Sequence changes in a nanobody modelled against a DUF2442 protein

The starting design is a nanobody (VHH) that sits against the strands of a DUF2442 domain-containing protein from Thiotrichaceae and touches it with all three CDRs. The structures and effects described here all come from computational prediction, and none has been confirmed by experiment.

Target sequence: MNSAVNTPWVKPVKVVAHKNYHLDVVMEDEREFCLDLSGLINRRQIFWRLKNSHYFKQVNIDPLGGLCWPEGEDISPEKILHYVVT

Starting nanobody: QVQLQESGGGLVQAGGSLRLSCAASGGTDSRSPMGWFRQAPGKEREFVAASGRIPGRTYYADSVRGRFTISRDNAKNTVYLEMNSLKPEDTAVYYCAAINGYFARPTEEEEYAFWGQGTQVTVSS

Folding the sequences together gives this model.
């Protein structure tokens, strides 16, 4: 995916959670992608709350362009593309 | 292999309406973007409208905004283009297209991997 790898960072503007720890994301330049967070959630105890689907759905976008949840879980902006489904 | 089948084209008078349909088969991700492009004789193919990954997220070319509406029925794996207030400059072959992948800009023609054969829309004055 040459366009995704070589494009300057822009911020997400919309995120929606789906089953199996997937998130659909829209960027301010209108690029869209899907993240799979299952590996992160299963590997890192700090994300234990995200295993609950109702809580997982409460994802939001923080002012710096990261993803966050109500109890403080976050994914920094520079890590988001790490989780794009391939 | 993904196959796209357009329907609903035809001849219509200026000011009239048409509804195009595009049914997808062959294993598309139900959330993959789908869209419509058009090509008039002697012109480059241009973007018309797309339905993105997120429900309700739609994209339109400026020339059709407010007149055309794209919608999607995920249960039927079908995308629709409702065309109202048609003008002679809307005359073109309309192509349905789908993206294969999880990272793409839905308004960019080069992001689309699968294409239908096209359906002719002719708007007479």
């Amino acid at each position: 995916m040459n366009s995704a790898v070589n494009t300057p960072w822009v911020k997400p503007v919309k995120v929606v959670a789906h089953k199996n720890y997937h998130l659909d994301v829209v960027m301010e330049d209108e690029r869209e992608f899907c993240l799979d967070l299952s590996g992160l959630i299963n590997r890192r105890q700090i994300f234990w709350r995200l295993k609950n689907s109702h809580y997982f759905k409460q994802v939001n976008i923080d002012p710096l362009g990261g993803l966050c949840w109500p109890e403080g879980e976050d994914i920094s902006p520079e890590k988001i593309l790490h989780y794009v489904v391939t | 292999q993904v196959q796209l089948q357009e329907s609903g084209g035809g001849l219509v008078q200026a000011g009239g309406s048409l509804r195009l349909s595009c049914a997808a088969s062959g294993g598309t991700d139900s959330r993959s973007p789908m869209g419509w492009f058009r090509q008039a004789p002697g012109k480059e193919r241009e973007f018309v409208a797309a339905s993105g990954r997120i429900p309700g997220r739609t994209y339109y070319a400026d020339s059709v905004r407010g007149r055309f509406t794209i919608s999607r029925d995920n249960a039927k794996n079908t995308v629709y283009l409702e065309m109202n207030s048609l003008k002679p400059e809307d005359t073109a072959v309309y192509y349905c297209a789908a993206i294969n992948g999880y990272f793409a800009r839905p308004t960019e023609e080069e992001e689309y991997a699968f294409w239908g054969q096209g359906t002719q829309v002719t708007v007479s004055s």

Numbering runs sequentially along each chain and follows no antibody scheme. In CDR3, the main chain of Tyr102 and Ala104 hydrogen bonds to the main chain of target Cys34 and Glu32, respectively. Between them, Phe103 lies against target Ala4, Arg31, Phe33 and Leu81, while Arg105 reaches target Asp29 and Pro106 rests on target Glu32.

In CDR2, Arg53 forms a salt bridge with target Asp24, Ile54 covers target Lys14, Val16, Asp24 and Val26, Arg57 leans on the same Val26, and Tyr59 hydrogen bonds to target Glu32. From CDR1, the binder's own Arg31 also pairs with target Asp24. Each mutant is made from and compared with the template, the best design so far, which at first is this starting nanobody.

1. A104H and E111F are both in CDR3. Ala104 makes a main-chain hydrogen bond with target Glu32, and Glu111 has no lasting contact with the target. The mutant is predicted to bind worse, so the template stays. His104 keeps the main-chain bond and adds packing and another hydrogen bond to Glu32, but binder Arg53 loses its packing against target Glu32 and Phe33. The larger side chain may gain its contacts at the expense of CDR2, although its effect cannot be separated from that of Phe111, which stays off the target.

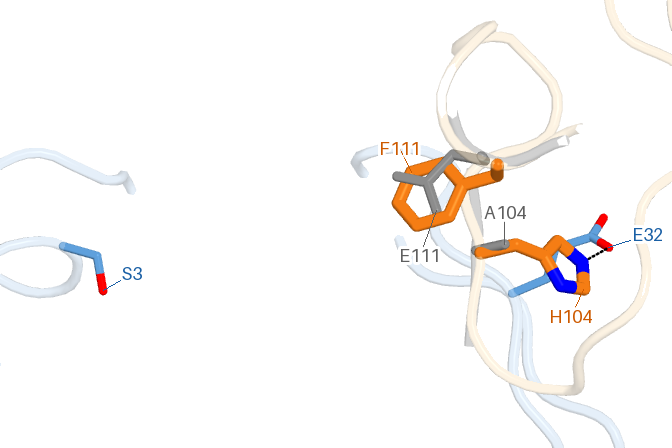
A104H and E111F with target Ser3 and Glu32; in the close-ups, old side chains are gray, new ones orange and target residues blue. Dashes in these pictures mark polar contacts in a single prediction; the text counts only contacts that most of the models share.

2. R105W replaces an arginine that forms a salt bridge with target Asp29, hydrogen bonds to its backbone, and lies along target Glu30 and the like-charged Arg31. The predicted effect is negative. Tryptophan retains the hydrogen bond and rests against target Asp29 and Arg31, but the salt bridge goes, as does the contact of binder Phe103 with target Arg31. A positive charge probably gains more from the acidic residues here than it loses to the neighbouring arginine.

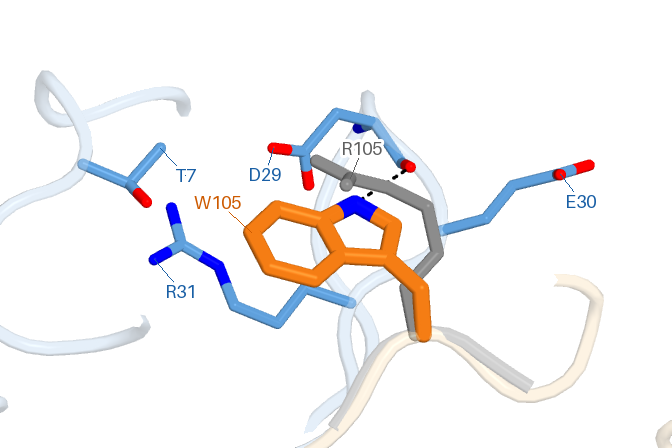
R105W beside target Thr7, Asp29, Glu30 and Arg31.

3. F103I and R105E alter the ring that lies on target Phe33 and its neighbours, and the arginine paired with target Asp29. This mutant is predicted to bind far worse. It has no reliable placement on the target, so there are no new contacts to read. Repulsion between Glu105 and target Asp29 and Glu30 is plausible, but the isoleucine may contribute too.

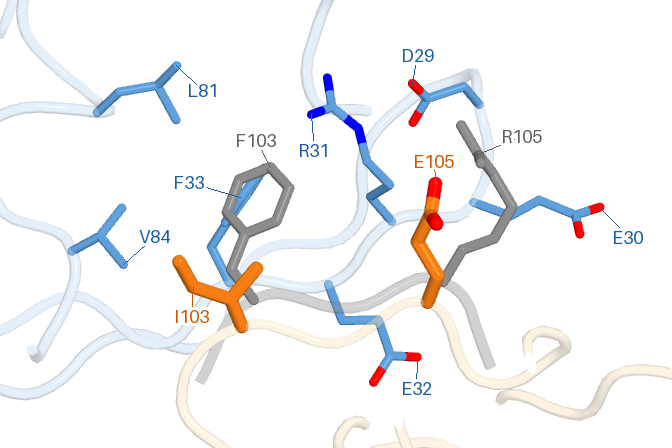
F103I and R105E with target Asp29 through Phe33, Leu81 and Val84.

4. E108D shortens an acidic CDR3 side chain that makes no consistent contact with the target. Predicted binding is essentially unchanged, and the template is kept. Asp108 also stays clear of the target, and preserving the charge at such a position presumably disturbs little.

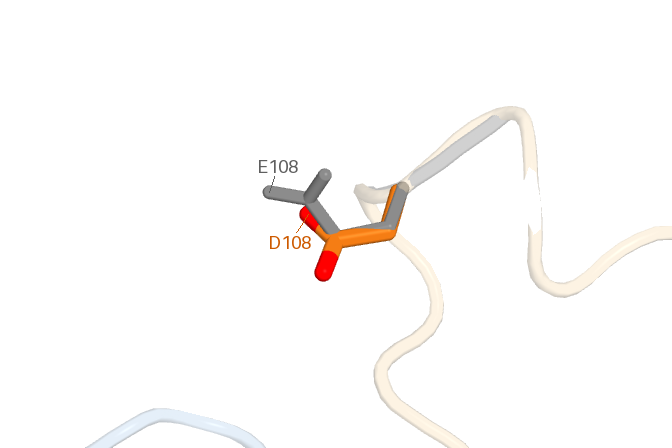
E108D, with no target residue near enough to be drawn.

5. R31F, F103K and R105Y come together. Binder Arg31 touches target His18 and pairs with Asp24, Phe103 sits against target Arg31 and Phe33, and Arg105 pairs with target Asp29. The predicted effect is strongly negative, and the nanobody's position becomes uncertain. The changes remove the binder's side of salt bridges in both CDR1 and CDR3 and would put a lysine near target Arg31. Any of these could be responsible.

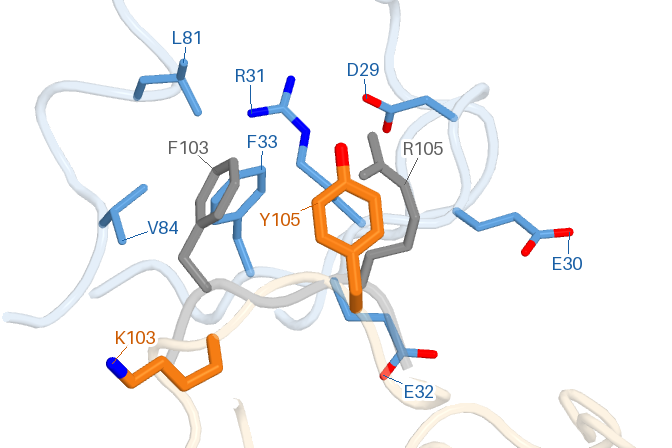
R105Y and F103K with target Asp29 through Phe33, Leu81 and Val84.

6. Y102M is combined with R105Q. Tyr102 lies against target Cys34 and Val85 and bonds to the Cys34 main chain, while Arg105 spans target Asp29 to Arg31. The pair is predicted to bind far worse, and no trustworthy complex emerges. Glutamine can donate hydrogen bonds but has no charge, so the result fits a preference for a cation at 105, though losing the tyrosine ring could also matter.

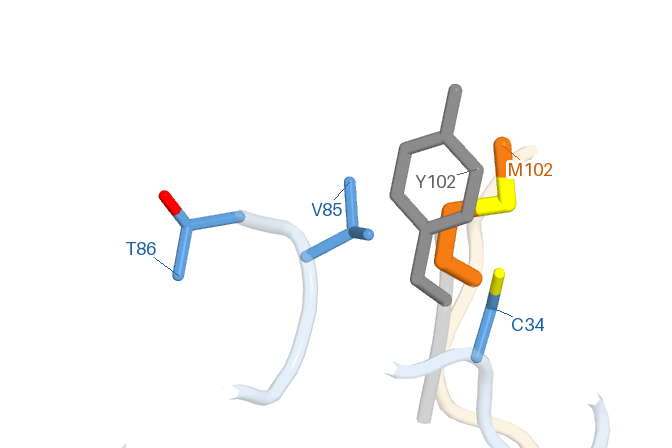
Y102M beside target Cys34, Val85 and Thr86.

7. G52S adds a small hydroxyl side chain in CDR2, and A104G removes a methyl group in CDR3. Gly52 only grazes target Glu32, and Ala104 bonds to that residue's main chain. Here the predicted effect is positive, and the mutant becomes the template. Ser52 hydrogen bonds to Glu32, while Gly104 preserves the main-chain pairing. The new bond is an attractive explanation, but glycine may also help CDR3 settle against the strand, and neither change is tested alone.

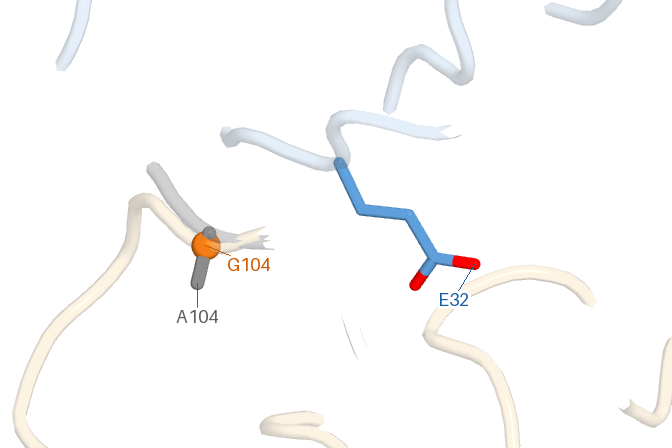
A104G next to target Glu32.

8. F103E puts a carboxylate in place of a ring that, in the current template, touches target Arg31 and Phe33. The mutant is predicted to bind better, and the change is carried forward. Glu103 still lies against Phe33, and a salt bridge appears elsewhere, between binder Glu111 and target Arg31. An aromatic ring is evidently dispensable here. An acid may suit the surroundings of that arginine, but Glu103 makes no salt bridge itself, so the contacts explain the gain only partly.

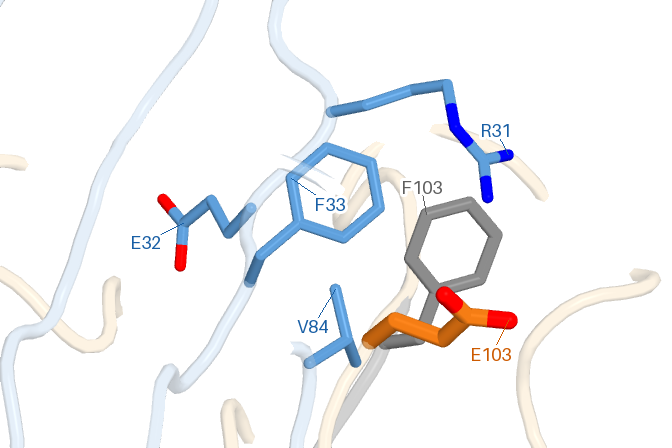
F103E with target Arg31, Glu32, Phe33 and Val84.

9. Y102P exchanges the tyrosine on target Cys34 and Val85 for proline. The predicted effect is neutral, and the template keeps its tyrosine. Proline touches target Val84 and Val85 and retains the main-chain bond with Cys34. Since proline has no amide hydrogen, that bond presumably uses its carbonyl oxygen, and its compact ring seems to cover the valines well enough to stand in for the larger one.

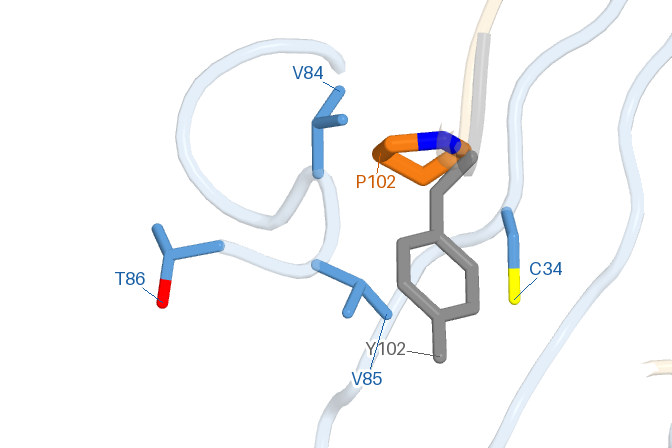
Y102P with target Cys34, Val84, Val85 and Thr86.

10. E108D, E110S and E111A alter an acidic stretch of CDR3. Glu108 and Glu110 have no persistent partner on the target, whereas Glu111 forms the salt bridge with target Arg31. The combination is predicted to bind better and becomes the template. None of the new residues holds a target contact and the salt bridge is gone, so the contacts do not explain the improvement. Less crowding of negative charge in the loop, or less repulsion from an acidic target surface, may help. E108D made little difference alone in an earlier template, which points tentatively to the other two changes.

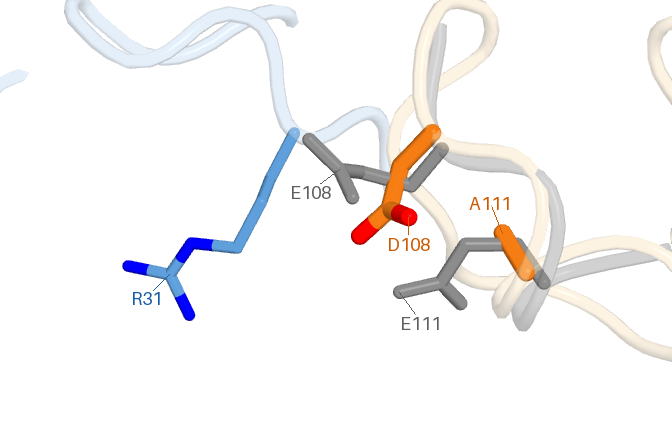
E111A and E108D, shown with target Arg31.

11. S52Y and Y102L replace the serine bonded to target Glu32 and the tyrosine on target Cys34 and Val85. The effect on predicted binding is large and negative, and the mutant cannot be placed with any certainty. A tyrosine at 52 may be too bulky for the space around Glu32. The tolerance of proline at 102 makes position 52 the likelier cause, without clearing the leucine.

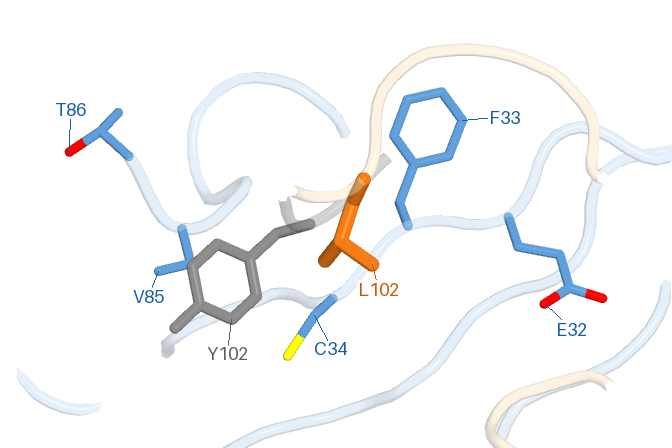
Y102L laid onto the template's pose, with target Glu32, Phe33, Cys34, Val85 and Thr86.

12. P55A and Y59W both fall in CDR2, where Pro55 rests on target Val16, and Tyr59 lies against target Glu30 and Glu32 and hydrogen bonds to the latter. This mutant is predicted to bind far worse, with no well-defined arrangement of the two proteins. Tryptophan is larger and lacks the tyrosine hydroxyl, and alanine removes proline's restraint on the loop. Either could upset the fit of CDR2.

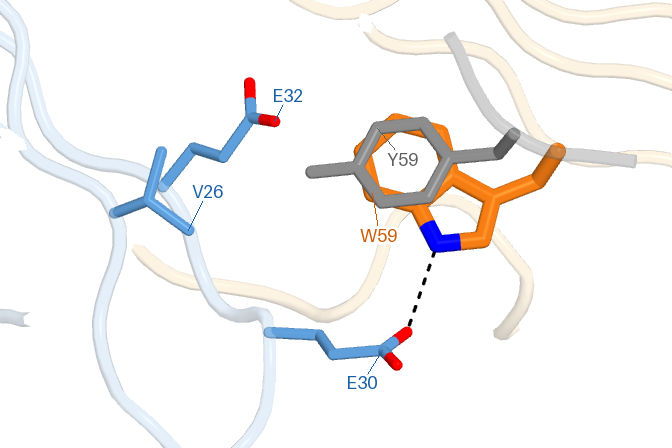
Y59W with target Val26, Glu30 and Glu32.

13. R31H, R53I and E103Y make one change in each CDR. Binder Arg31 and Arg53 both form salt bridges with target Asp24; the first also bonds to target His18, and the second contacts target Glu32 and Cys34. Glu103 lies on target Phe33. The mutant is predicted to bind worse. His31 hydrogen bonds to Asp24, Ile53 keeps the packing and the backbone bond to Glu32, and Tyr103 touches target Phe33 and Val84. Binder Tyr102 gains a main-chain bond with Phe33, while Pro55 leaves target Val16. With so much of the interface preserved, the lost charge pairing at Asp24 is a likely cost, although removing Glu103 may add to it.

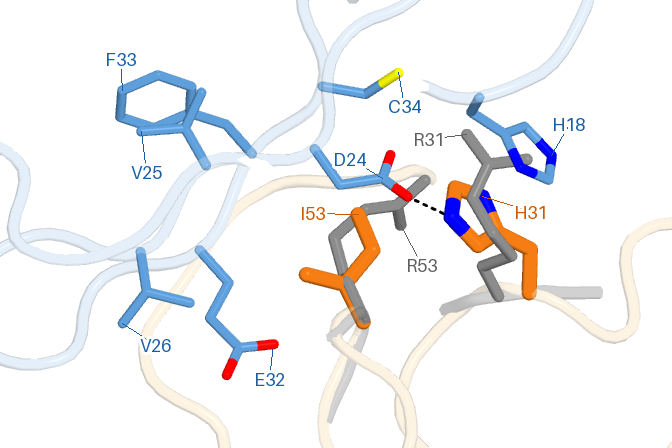
R53I and R31H with target residues including His18, Asp24, Glu32 and Cys34.

14. R53G removes the side chain that pairs with target Asp24, at a position that also contacts target Glu32 and Cys34. On its own, this change has a strongly negative predicted effect, and the modelled complex is no longer dependable. Isoleucine at this position still allowed a defined interface, which suggests that Arg53 supplies packing and backbone restraint as well as charge. Glycine gives up all of these.

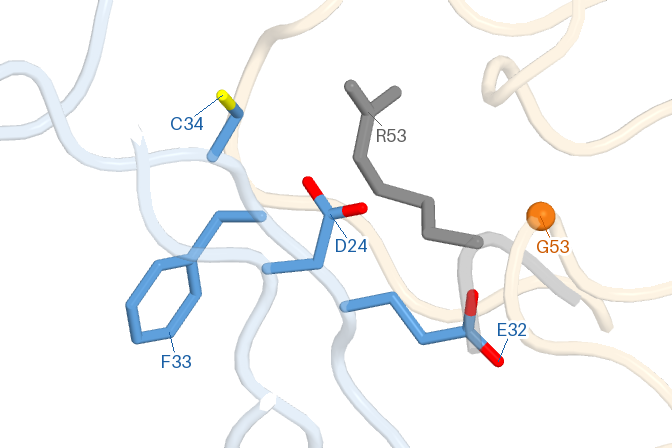
R53G with target Asp24, Glu32, Phe33 and Cys34.

15. P33N replaces a CDR1 proline that only brushes target Glu32. The mutant is predicted to bind far worse. Asn33 gains a hydrogen bond to Glu32, but binder Arg53 loses both its backbone bond and its packing there, and Ile54 comes away from target Val16. The proline probably supports the seating of CDR2, or the asparagine intrudes on it. As in mutant 1, an added bond to Glu32 comes with lost contacts at Arg53.

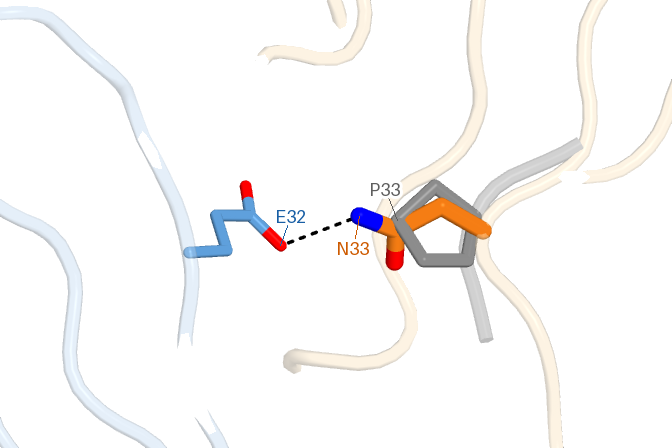
P33N next to target Glu32.

16. R57F puts an aromatic ring in place of the CDR2 arginine that leans on target Val26. The predicted effect is negative, and the template stands. Phe57 keeps that contact and reaches target Lys14, and binder Thr107 gains a hydrogen bond to target Glu30. These added contacts do not account for the loss. Perhaps arginine's charge is useful at longer range, given the acidic residues on this face.

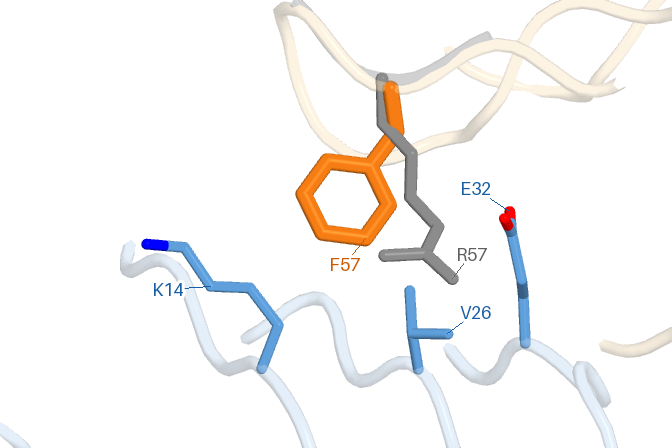
R57F with target Lys14, Val26 and Glu32.

The best design overall is mutant 10, which carries G52S, F103E, A104G, E108D, E110S and E111A. It is predicted to bind far better than the starting nanobody, and its interface is modelled with confidence.

Final nanobody: QVQLQESGGGLVQAGGSLRLSCAASGGTDSRSPMGWFRQAPGKEREFVAASSRIPGRTYYADSVRGRFTISRDNAKNTVYLEMNSLKPEDTAVYYCAAINGYEGRPTDESAYAFWGQGTQVTVSS

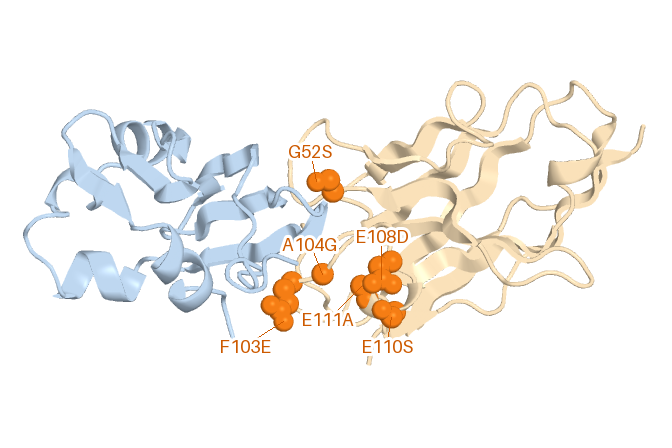
The whole final complex, with the target pale blue, the binder pale orange and the side chains that differ from the start as orange spheres.

Against this target, the predictions favor a binder whose main chain at 102 and 104 pairs with target Cys34 and Glu32, with arginines facing the surrounding acids. Binder Arg31 and Arg53 share target Asp24, and Arg105 bonds to the backbone of target Asp29 while forming its salt bridge, in the final design, with Glu30. Around target Glu32, the preferred set is a small hydrogen bond donor at 52 together with glycine at 104, alongside Tyr59 and Pro106. Binder Ile54 and Pro55 give nonpolar cover to the patch around target Val16, and arginine does better than phenylalanine at 57. Position 102 accepts tyrosine or proline, 103 prefers glutamate to phenylalanine, and a less acidic stretch at 110 and 111 appears helpful.

The predictions argue against removing the interface arginines or binder Pro33 and, less certainly because the changes came in combination, against bulkier side chains at 52, 59 and 104. They also give little reward for extra contacts that come with a poorer seating of Arg53 on the target strand.